# A minibinder against a phage-like protein from Desulfobacteraceae

The binder covers a surface of this Desulfobacteraceae phage-like protein made up of a β-strand edge, a neighbouring helix and nearby loops. Its second strand pairs with the target strand, while its third helix lies across largely nonpolar side chains.

Target sequence: MQEMKNVTIETMSDGAAIERANLELDRVLKNILDKNTNPTAAREVVLKIKLKPRNDRAAAEVTIQATSKLAPVMGHNTEVYIGTDISGQPECTEIFQADLFPEHNKLTPFRRESND

Starting binder, 83 residues: SDADLERAERIVRAAKDRYGVDVTAEEDDDGEFTFTISITVNAANAADDDDDDRRRRIRRRLLRLGMRAMSLMLRLVLRRLRR

Structure prediction before any mutation:
Amino acid sequence: MQEMKNVTIETMSDGAAIERANLELDRVLKNILDKNTNPTAAREVVLKIKLKPRNDRAAAEVTIQATSKLAPVMGHNTEVYIGTDISGQPECTEIFQADLFPEHNKLTPFRRESND
Amino acid sequence: SDADLERAERIVRAAKDRYGVDVTAEEDDDGEFTFTISITVNAANAADDDDDDRRRRIRRRLLRLGMRAMSLMLRLVLRRLRR
């Protein structure tokens, strides 16, 4: 009662490999268009097809996995200093300037003055 | 045969060099085969203009090339399994 048909990687399991790869490619394309990511970084789509043959080699179990490698949000560079405190314990410090980063004004827009 | 292997290697190499499609096949000690398609998408492969038709063409081309390369490697593995 079972019918058999020839399949390729494109057609097996009703096109599952293509469908999964397309989903990941859509993620990549959206990541390229995301203004917060590096616009020229390379992105990847990875499709893995695993075949585990039976001992008689008449059949194989197939696993289809698709993933993507995206560009992260662009990095922020800062500087920290490594030293020890009075008690000899390691410490990590940074330069803090309160005038540059008022504690209460990070979300309050600074009004620009026009040149009159 | 060696001629079939050499042809498959040329097709896989051309796909990698020209289109950023890398296809590999590995067999582990348990006899499991893993086929991997890695498609690298960069600014040259994506449209500068925000055109849906262009994005669909690039997507189709990259996937089609990867699938053809993997199909060749699968045929080589299936031939080995018959022997």
């Amino acid at each position: 009662m079972q019918e058999m048909k020839n399949v390729t990687i494109e057609t097996m399991s009703d096109g599952a490999a293509i469908e999964r790869a397309n989903l990941e490619l859509d993620r990549v394309l959206k990541n390229i268009l995301d203004k917060n990511t590096n616009p020229t970084a390379a992105r990847e789509v990875v499709l893995k097809i695993k075949l585990k043959p039976r001992n008689d080699r008449a059949a194989a179990e197939v696993t289809i996995q698709a993933t993507s490698k995206l560009a992260p949000v662009m990095g922020h560079n800062t500087e920290v200093y490594i030293g020890t405190d009075i008690s000899g314990q390691p410490e990590c410090t940074e330069i803090f300037q309160a005038d540059l980063f008022p504690e209460h004004n990070k979300l309050t827009p600074f009004r620009r003055e026009s040149n009159d | 045969s060696d001629a079939d292997l050499e042809r498959a290697e040329r097709i896989v190499r051309a796909a990698k060099d020209r289109y950023g499609v890398d296809v590999t096949a590995e067999e582990d000690d348990d006899g499991e085969f893993t086929f991997t398609i890695s498609i690298t998408v960069n600014a040259a492969n994506a449209a500068d203009d925000d055109d849906d038709d262009r994005r669909r063409r690039i997507r189709r081309r990259l996937l089609r090339l990867g699938m053809r390369a993997m199909s060749l490697m699968l045929r080589l593995v299936l031939r080995r399994l018959r022997r």

All structures and outcomes here are computed, not measured. Each step applies one or more swaps to the current lead, the best design up to that point.

1. The swap p.Leu81Ile alters a binder helix residue resting on target Pro53. Predicted affinity is flat, and the starting design remains the current lead. Ile81 keeps Pro53 and adds contact and a backbone hydrogen bond with target Arg57, to no evident benefit.

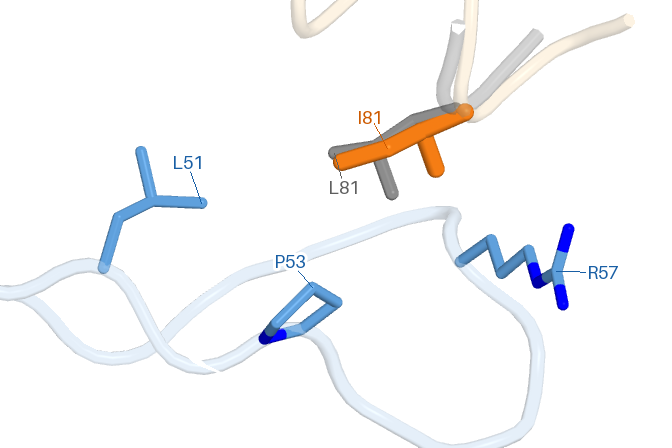
The swap p.Leu81Ile, with the old side chain in gray, the new in orange, and target Leu51, Pro53 and Arg57 in blue. Here and below, any dashes link polar atoms that lie close in one sampled model; some don't hold up in repeat predictions, and the text doesn't count them.

2. This step combines p.Phe35Asp, p.Arg55Lys and p.Leu63Asn. Binder Phe35 pairs with target Ile49 through the backbone and touches Leu51, Arg55 grazes target Leu33, and Leu63 sits against target Ala21, Asn22 and Leu25. The predicted binding outlook is strongly negative, and the swaps are dropped. No reliable bound arrangement emerges. Burying polar groups at two hydrophobic sites is probably costly, though no single swap can be blamed.

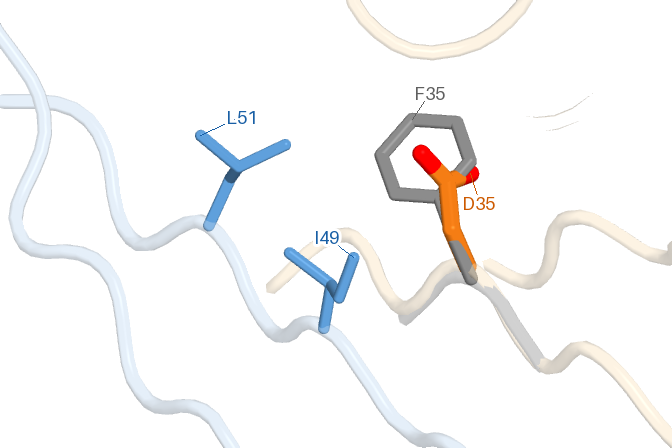
The swap p.Phe35Asp beside target Ile49 and Leu51.

3. Here p.Glu32Lys, p.Ile39Leu and p.Leu74Val come together. Binder Glu32 touches target Lys52, Ile39 pairs with target Val45, and Leu74 meets target Ile9 and Leu51. Introducing them leaves modelled affinity about unchanged, and the current lead stands. Lys32 and Leu39 preserve their contacts, while the shorter Val74 only brushes Leu51. New contacts from binder Thr34 and Arg60 to target Lys48 and Asn22, respectively, may compensate.

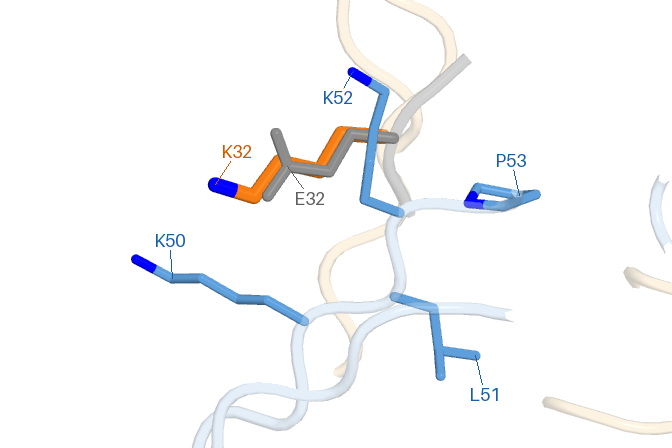
The swap p.Glu32Lys near target Lys50, Leu51, Lys52 and Pro53.

4. The swaps are p.Phe35Tyr, p.Val41Tyr and p.Arg55Tyr. Binder Phe35 lies on target Leu51 and Arg55 skims target Leu33, while Val41 pairs with target Arg43 and nestles against Val28 and Ile32. The mutant's predicted binding is diminished, and it is set aside. Its placement is uncertain, but tyrosine may crowd the valine site or bury a hydroxyl at position 35.

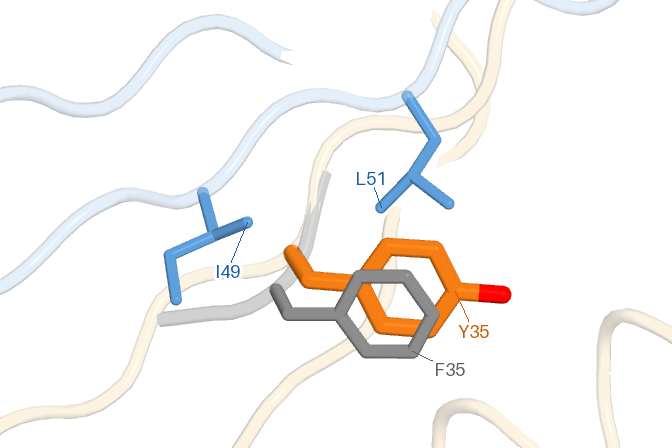
The swap p.Phe35Tyr beside target Ile49 and Leu51.

5. This step joins p.Phe33Glu and p.Arg83Lys. Binder Phe33 pairs with target Leu51, and the terminal Arg83 hardly reaches target Arg57. The variant's expected affinity is lower than that of the current lead, which stays. With no dependable model of the complex, one can only infer that a charge at position 33 may suit the nonpolar surroundings poorly.

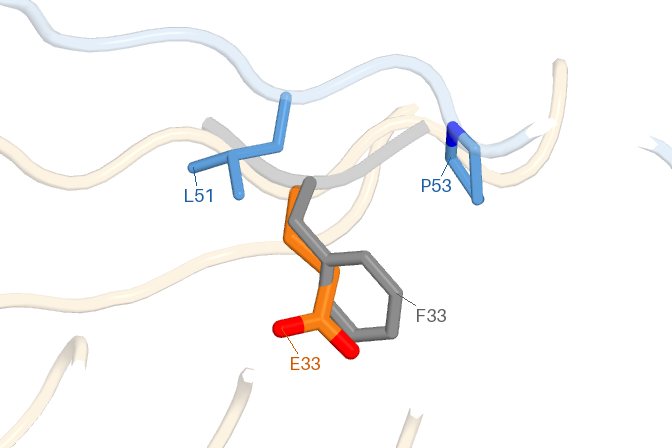
The swap p.Phe33Glu beside target Leu51 and Pro53.

6. The swaps p.Ile37Asn and p.Ile39Tyr change the binder strand, where Ile37 pairs with and leans on target Leu47, and Ile39 pairs with target Val45. Computed affinity is down, and neither is kept. The binder cannot be placed with confidence. Lost hydrophobic cover for Leu47, or excess bulk at position 39, could be responsible.

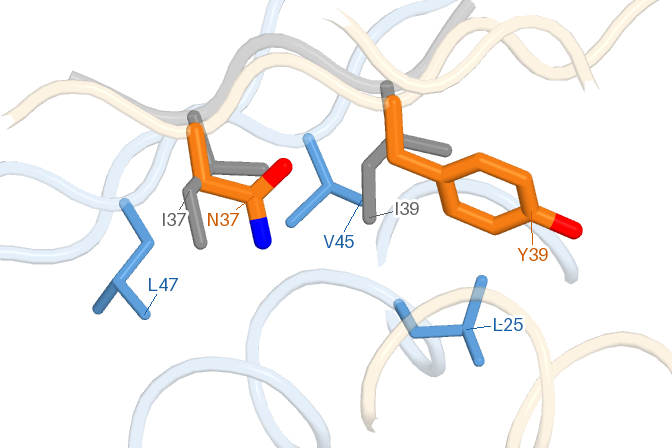
The swaps p.Ile39Tyr and p.Ile37Asn among target Leu25, Val45 and Leu47.

7. Next, p.Phe33Lys and p.Ile37Val replace the binder residues paired with target Leu51 and Leu47. The modelled binding outlook is negative, so the current lead holds. No trustworthy pose results. Both charges have now accompanied losses at position 33, suggesting a nonpolar preference, although the smaller Val37 may contribute.

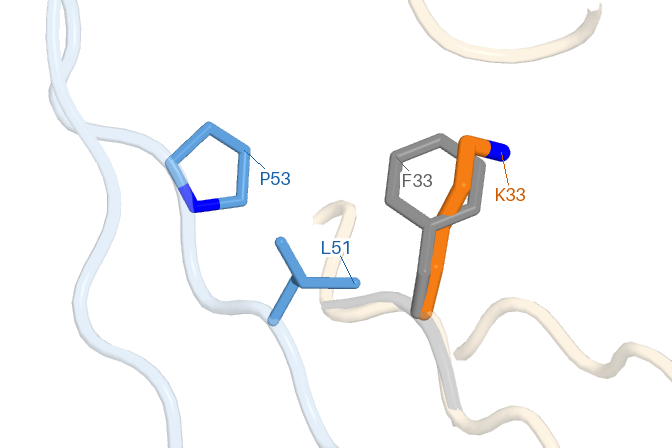
The swap p.Phe33Lys beside target Leu51 and Pro53.

8. The lone swap p.Ile37Leu reshapes the binder side chain lying on target Leu47. Introducing it increases predicted affinity, and it enters the current lead. Leu37 keeps both the backbone pairing and the side-chain contact, while binder Phe35 and Leu74 lose touch with target Leu51. The contacts do not explain the gain; moving the branch point outward may simply fit better.

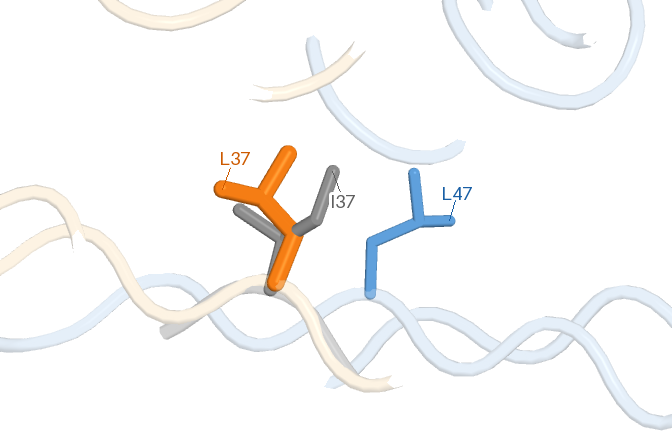
The swap p.Ile37Leu against target Leu47.

9. This step combines p.Phe35Leu and p.Leu81Ile. Binder Phe35 now only pairs with target Ile49, and Leu81 makes a backbone hydrogen bond to target Arg57. The mutant's computed binding is enhanced, and both swaps carry forward. Leu35 and binder Leu74 regain target Leu51, Ile81 rests on target Pro53 and Arg57, and binder Met70 reaches target Leu47. Closer nonpolar packing is a plausible cause. The neutral step 1 points toward Leu35, but that test had a different background.

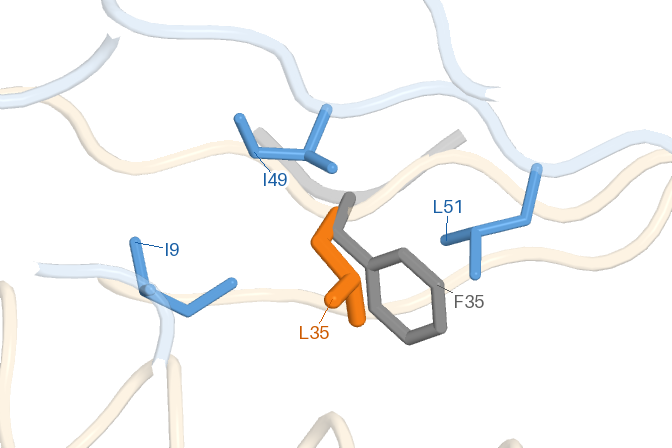
The swap p.Phe35Leu among target Ile9, Ile49 and Leu51.

10. The swaps are p.Ala44Lys and p.Leu74Phe. Binder Ala44 has no lasting target contact, while Leu74 touches target Ile9 and Leu51. The variant's predicted affinity is similar to the current lead's, and it is not adopted. Lys44 stays unengaged and Phe74 adds target Met12, but binder Leu35, Met67 and Met70 lose target Leu51, Ala17 and Ile9, respectively. The ring seems to gain contact at its neighbours' expense.

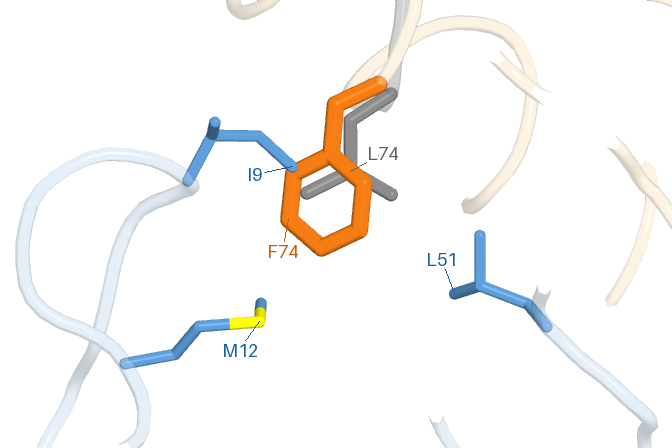
The swap p.Leu74Phe among target Ile9, Met12 and Leu51.

11. Here p.Phe33Leu accompanies p.Met67Ser. Binder Phe33 pairs with target Leu51 and covers Pro53, while Met67 spans target Ile9, Glu10, Ala17, Ile18 and Leu47. Predicted affinity is sharply down, and both swaps are discarded. Ser67 hydrogen-bonds to Glu10 but reaches none of the nonpolar residues, and the Leu33 side chain meets Leu51 instead of Pro53. Vacating the methionine's hydrophobic site is the likeliest cause, though it is not tested alone.

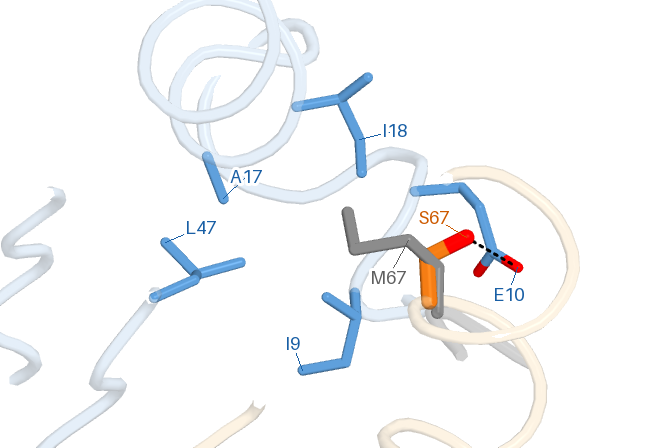
The swap p.Met67Ser among target Ile9, Glu10, Ala17, Ile18 and Leu47.

12. This step makes p.Glu32Asp, p.Ser71Gln and p.Met73Phe. Binder Glu32 touches target Lys52, Ser71 hydrogen-bonds to the backbone of target Ile9, and Met73 has no persistent target partner. The computed binding outlook is positive, and all three join the current lead. Asp32 adds a salt bridge to target Lys50, Gln71 keeps the hydrogen bond while lying along target Thr8 and Ile9, and Phe73 remains unengaged. Charge pairing and broader loop coverage may both help.

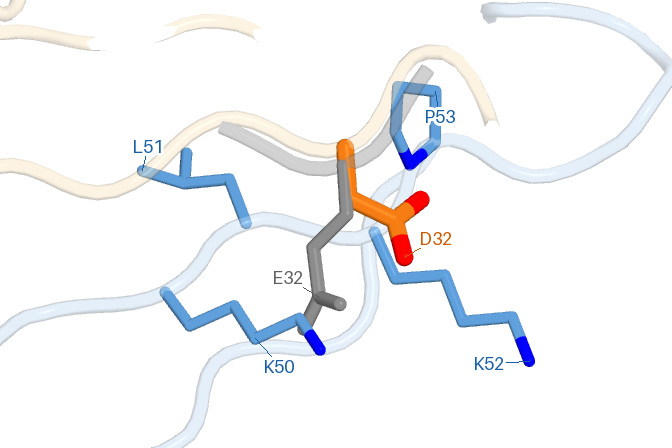
The swap p.Glu32Asp near target Lys50, Leu51, Lys52 and Pro53.

13. The swap p.Ser38Thr adds a methyl group to a binder residue hydrogen-bonded to target Glu44. Introducing it leaves expected affinity about the same, so serine stays. Thr38 touches Glu44 without the hydrogen bond, and binder Arg64 loses target Ile18, in what appears to be an even trade.

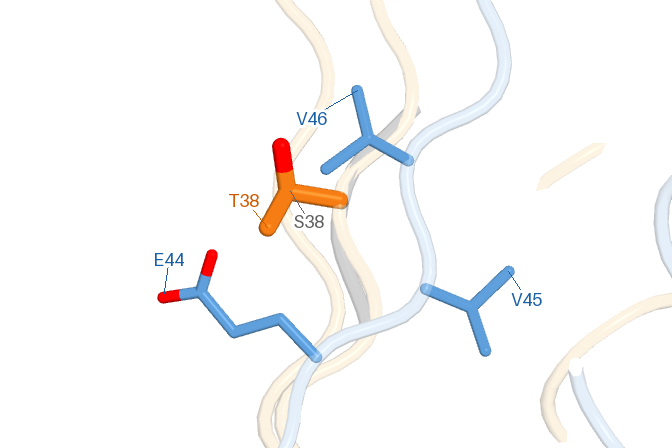
The swap p.Ser38Thr beside target Glu44, Val45 and Val46.

14. The swaps are p.Leu35Val and p.Gln71Val. Binder Leu35 pairs with target Ile49 and touches Leu51, while Gln71 engages target Thr8 and Ile9. The mutant's modelled binding is greatly diminished, and it is dropped. Val35 keeps its pairing but loses Leu51, and Val71 loses Thr8 and the hydrogen bond. Binder contacts with the target helix also lapse, including the salt bridge from Arg60 to target Asp26. Valine may be too short at either site, and it generally suits helices poorly.

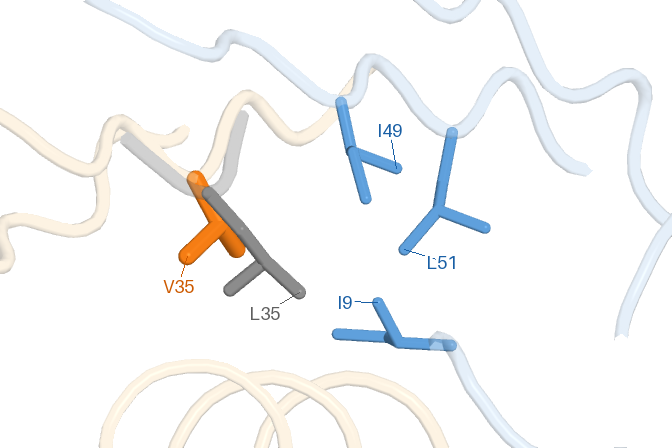
The swap p.Leu35Val among target Ile9, Ile49 and Leu51.

15. Here p.Thr34Met joins p.Gln71Met. Binder Thr34 touches target Lys48, and Gln71 covers target Thr8 and Ile9. The variant's computed affinity is similar to that of the current lead, which remains. Met34 adds target Lys50, and Met71 keeps both loop contacts without the hydrogen bond. Reach may therefore matter more than that bond at position 71, unless Met34 masks a loss.

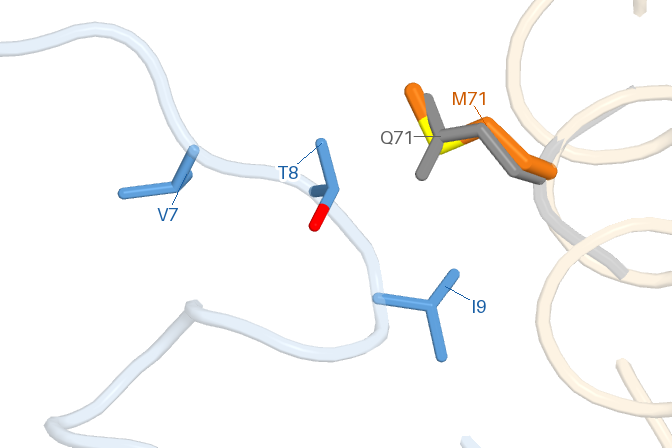
The swap p.Gln71Met beside target Val7, Thr8 and Ile9.

16. This step combines p.Gly20Glu and p.Arg59Met. Binder Gly20 makes no regular target contact, and Arg59 lies against target Leu25 and Leu29. Predicted affinity is up, and both swaps are kept. Met59 touches the same leucines, and Glu20 stays off the interface. Binder Arg55 gains target Ile32, though contacts with target Asn22, Asp26 and Val28 lapse. An uncharged chain probably suits the leucines better, but an effect of Glu20 on the binder's fold cannot be excluded.

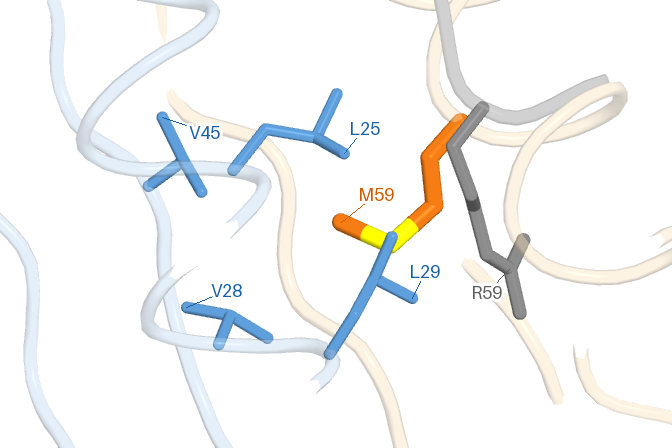
The swap p.Arg59Met among target Leu25, Val28, Leu29 and Val45.

The design from step 16 is the best overall, with predicted binding far better than the start and a confidently modelled interface. It carries p.Gly20Glu, p.Glu32Asp, p.Phe35Leu, p.Ile37Leu, p.Arg59Met, p.Ser71Gln, p.Met73Phe and p.Leu81Ile.

Final binder: SDADLERAERIVRAAKDRYEVDVTAEEDDDGDFTLTLSITVNAANAADDDDDDRRRRIMRRLLRLGMRAMQLFLRLVLRRIRR

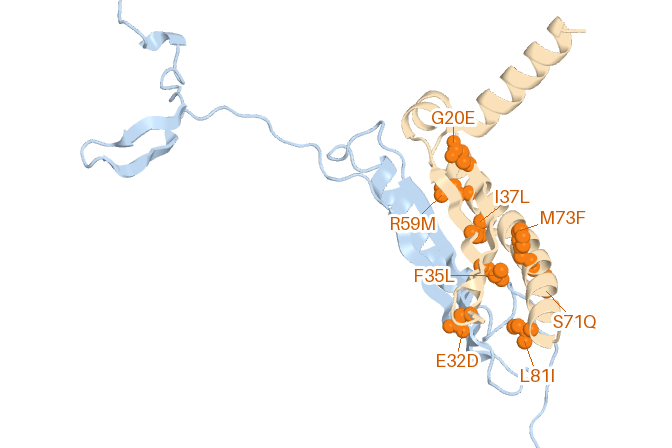
The whole final complex, with the target in pale blue, the binder in pale orange, and side chains that differ from the start as orange spheres.

Against this target, the predictions favor a binder strand whose positions 33, 35, 37, 39 and 41 pair with the target backbone from Leu51 to Arg43 and carry nonpolar side chains: phenylalanine at 33, leucine at 35 and 37, isoleucine or leucine at 39, and valine at 41. Only the benefit of Leu37 is shown in isolation.

On the binder helix, they favor methionine at 59 and 67, leucine at 63, and hydrophobic residues at 70, 74 and 81. At the rim, they favor a long side chain at 71 over target Thr8 and Ile9, and aspartate at 32 near target Lys50. The changes to avoid, all judged from combined swaps, are charged or polar residues and tyrosines on the strand's nonpolar face, small polar residues at 63 or 67, and shortening 35 and 71 to valine.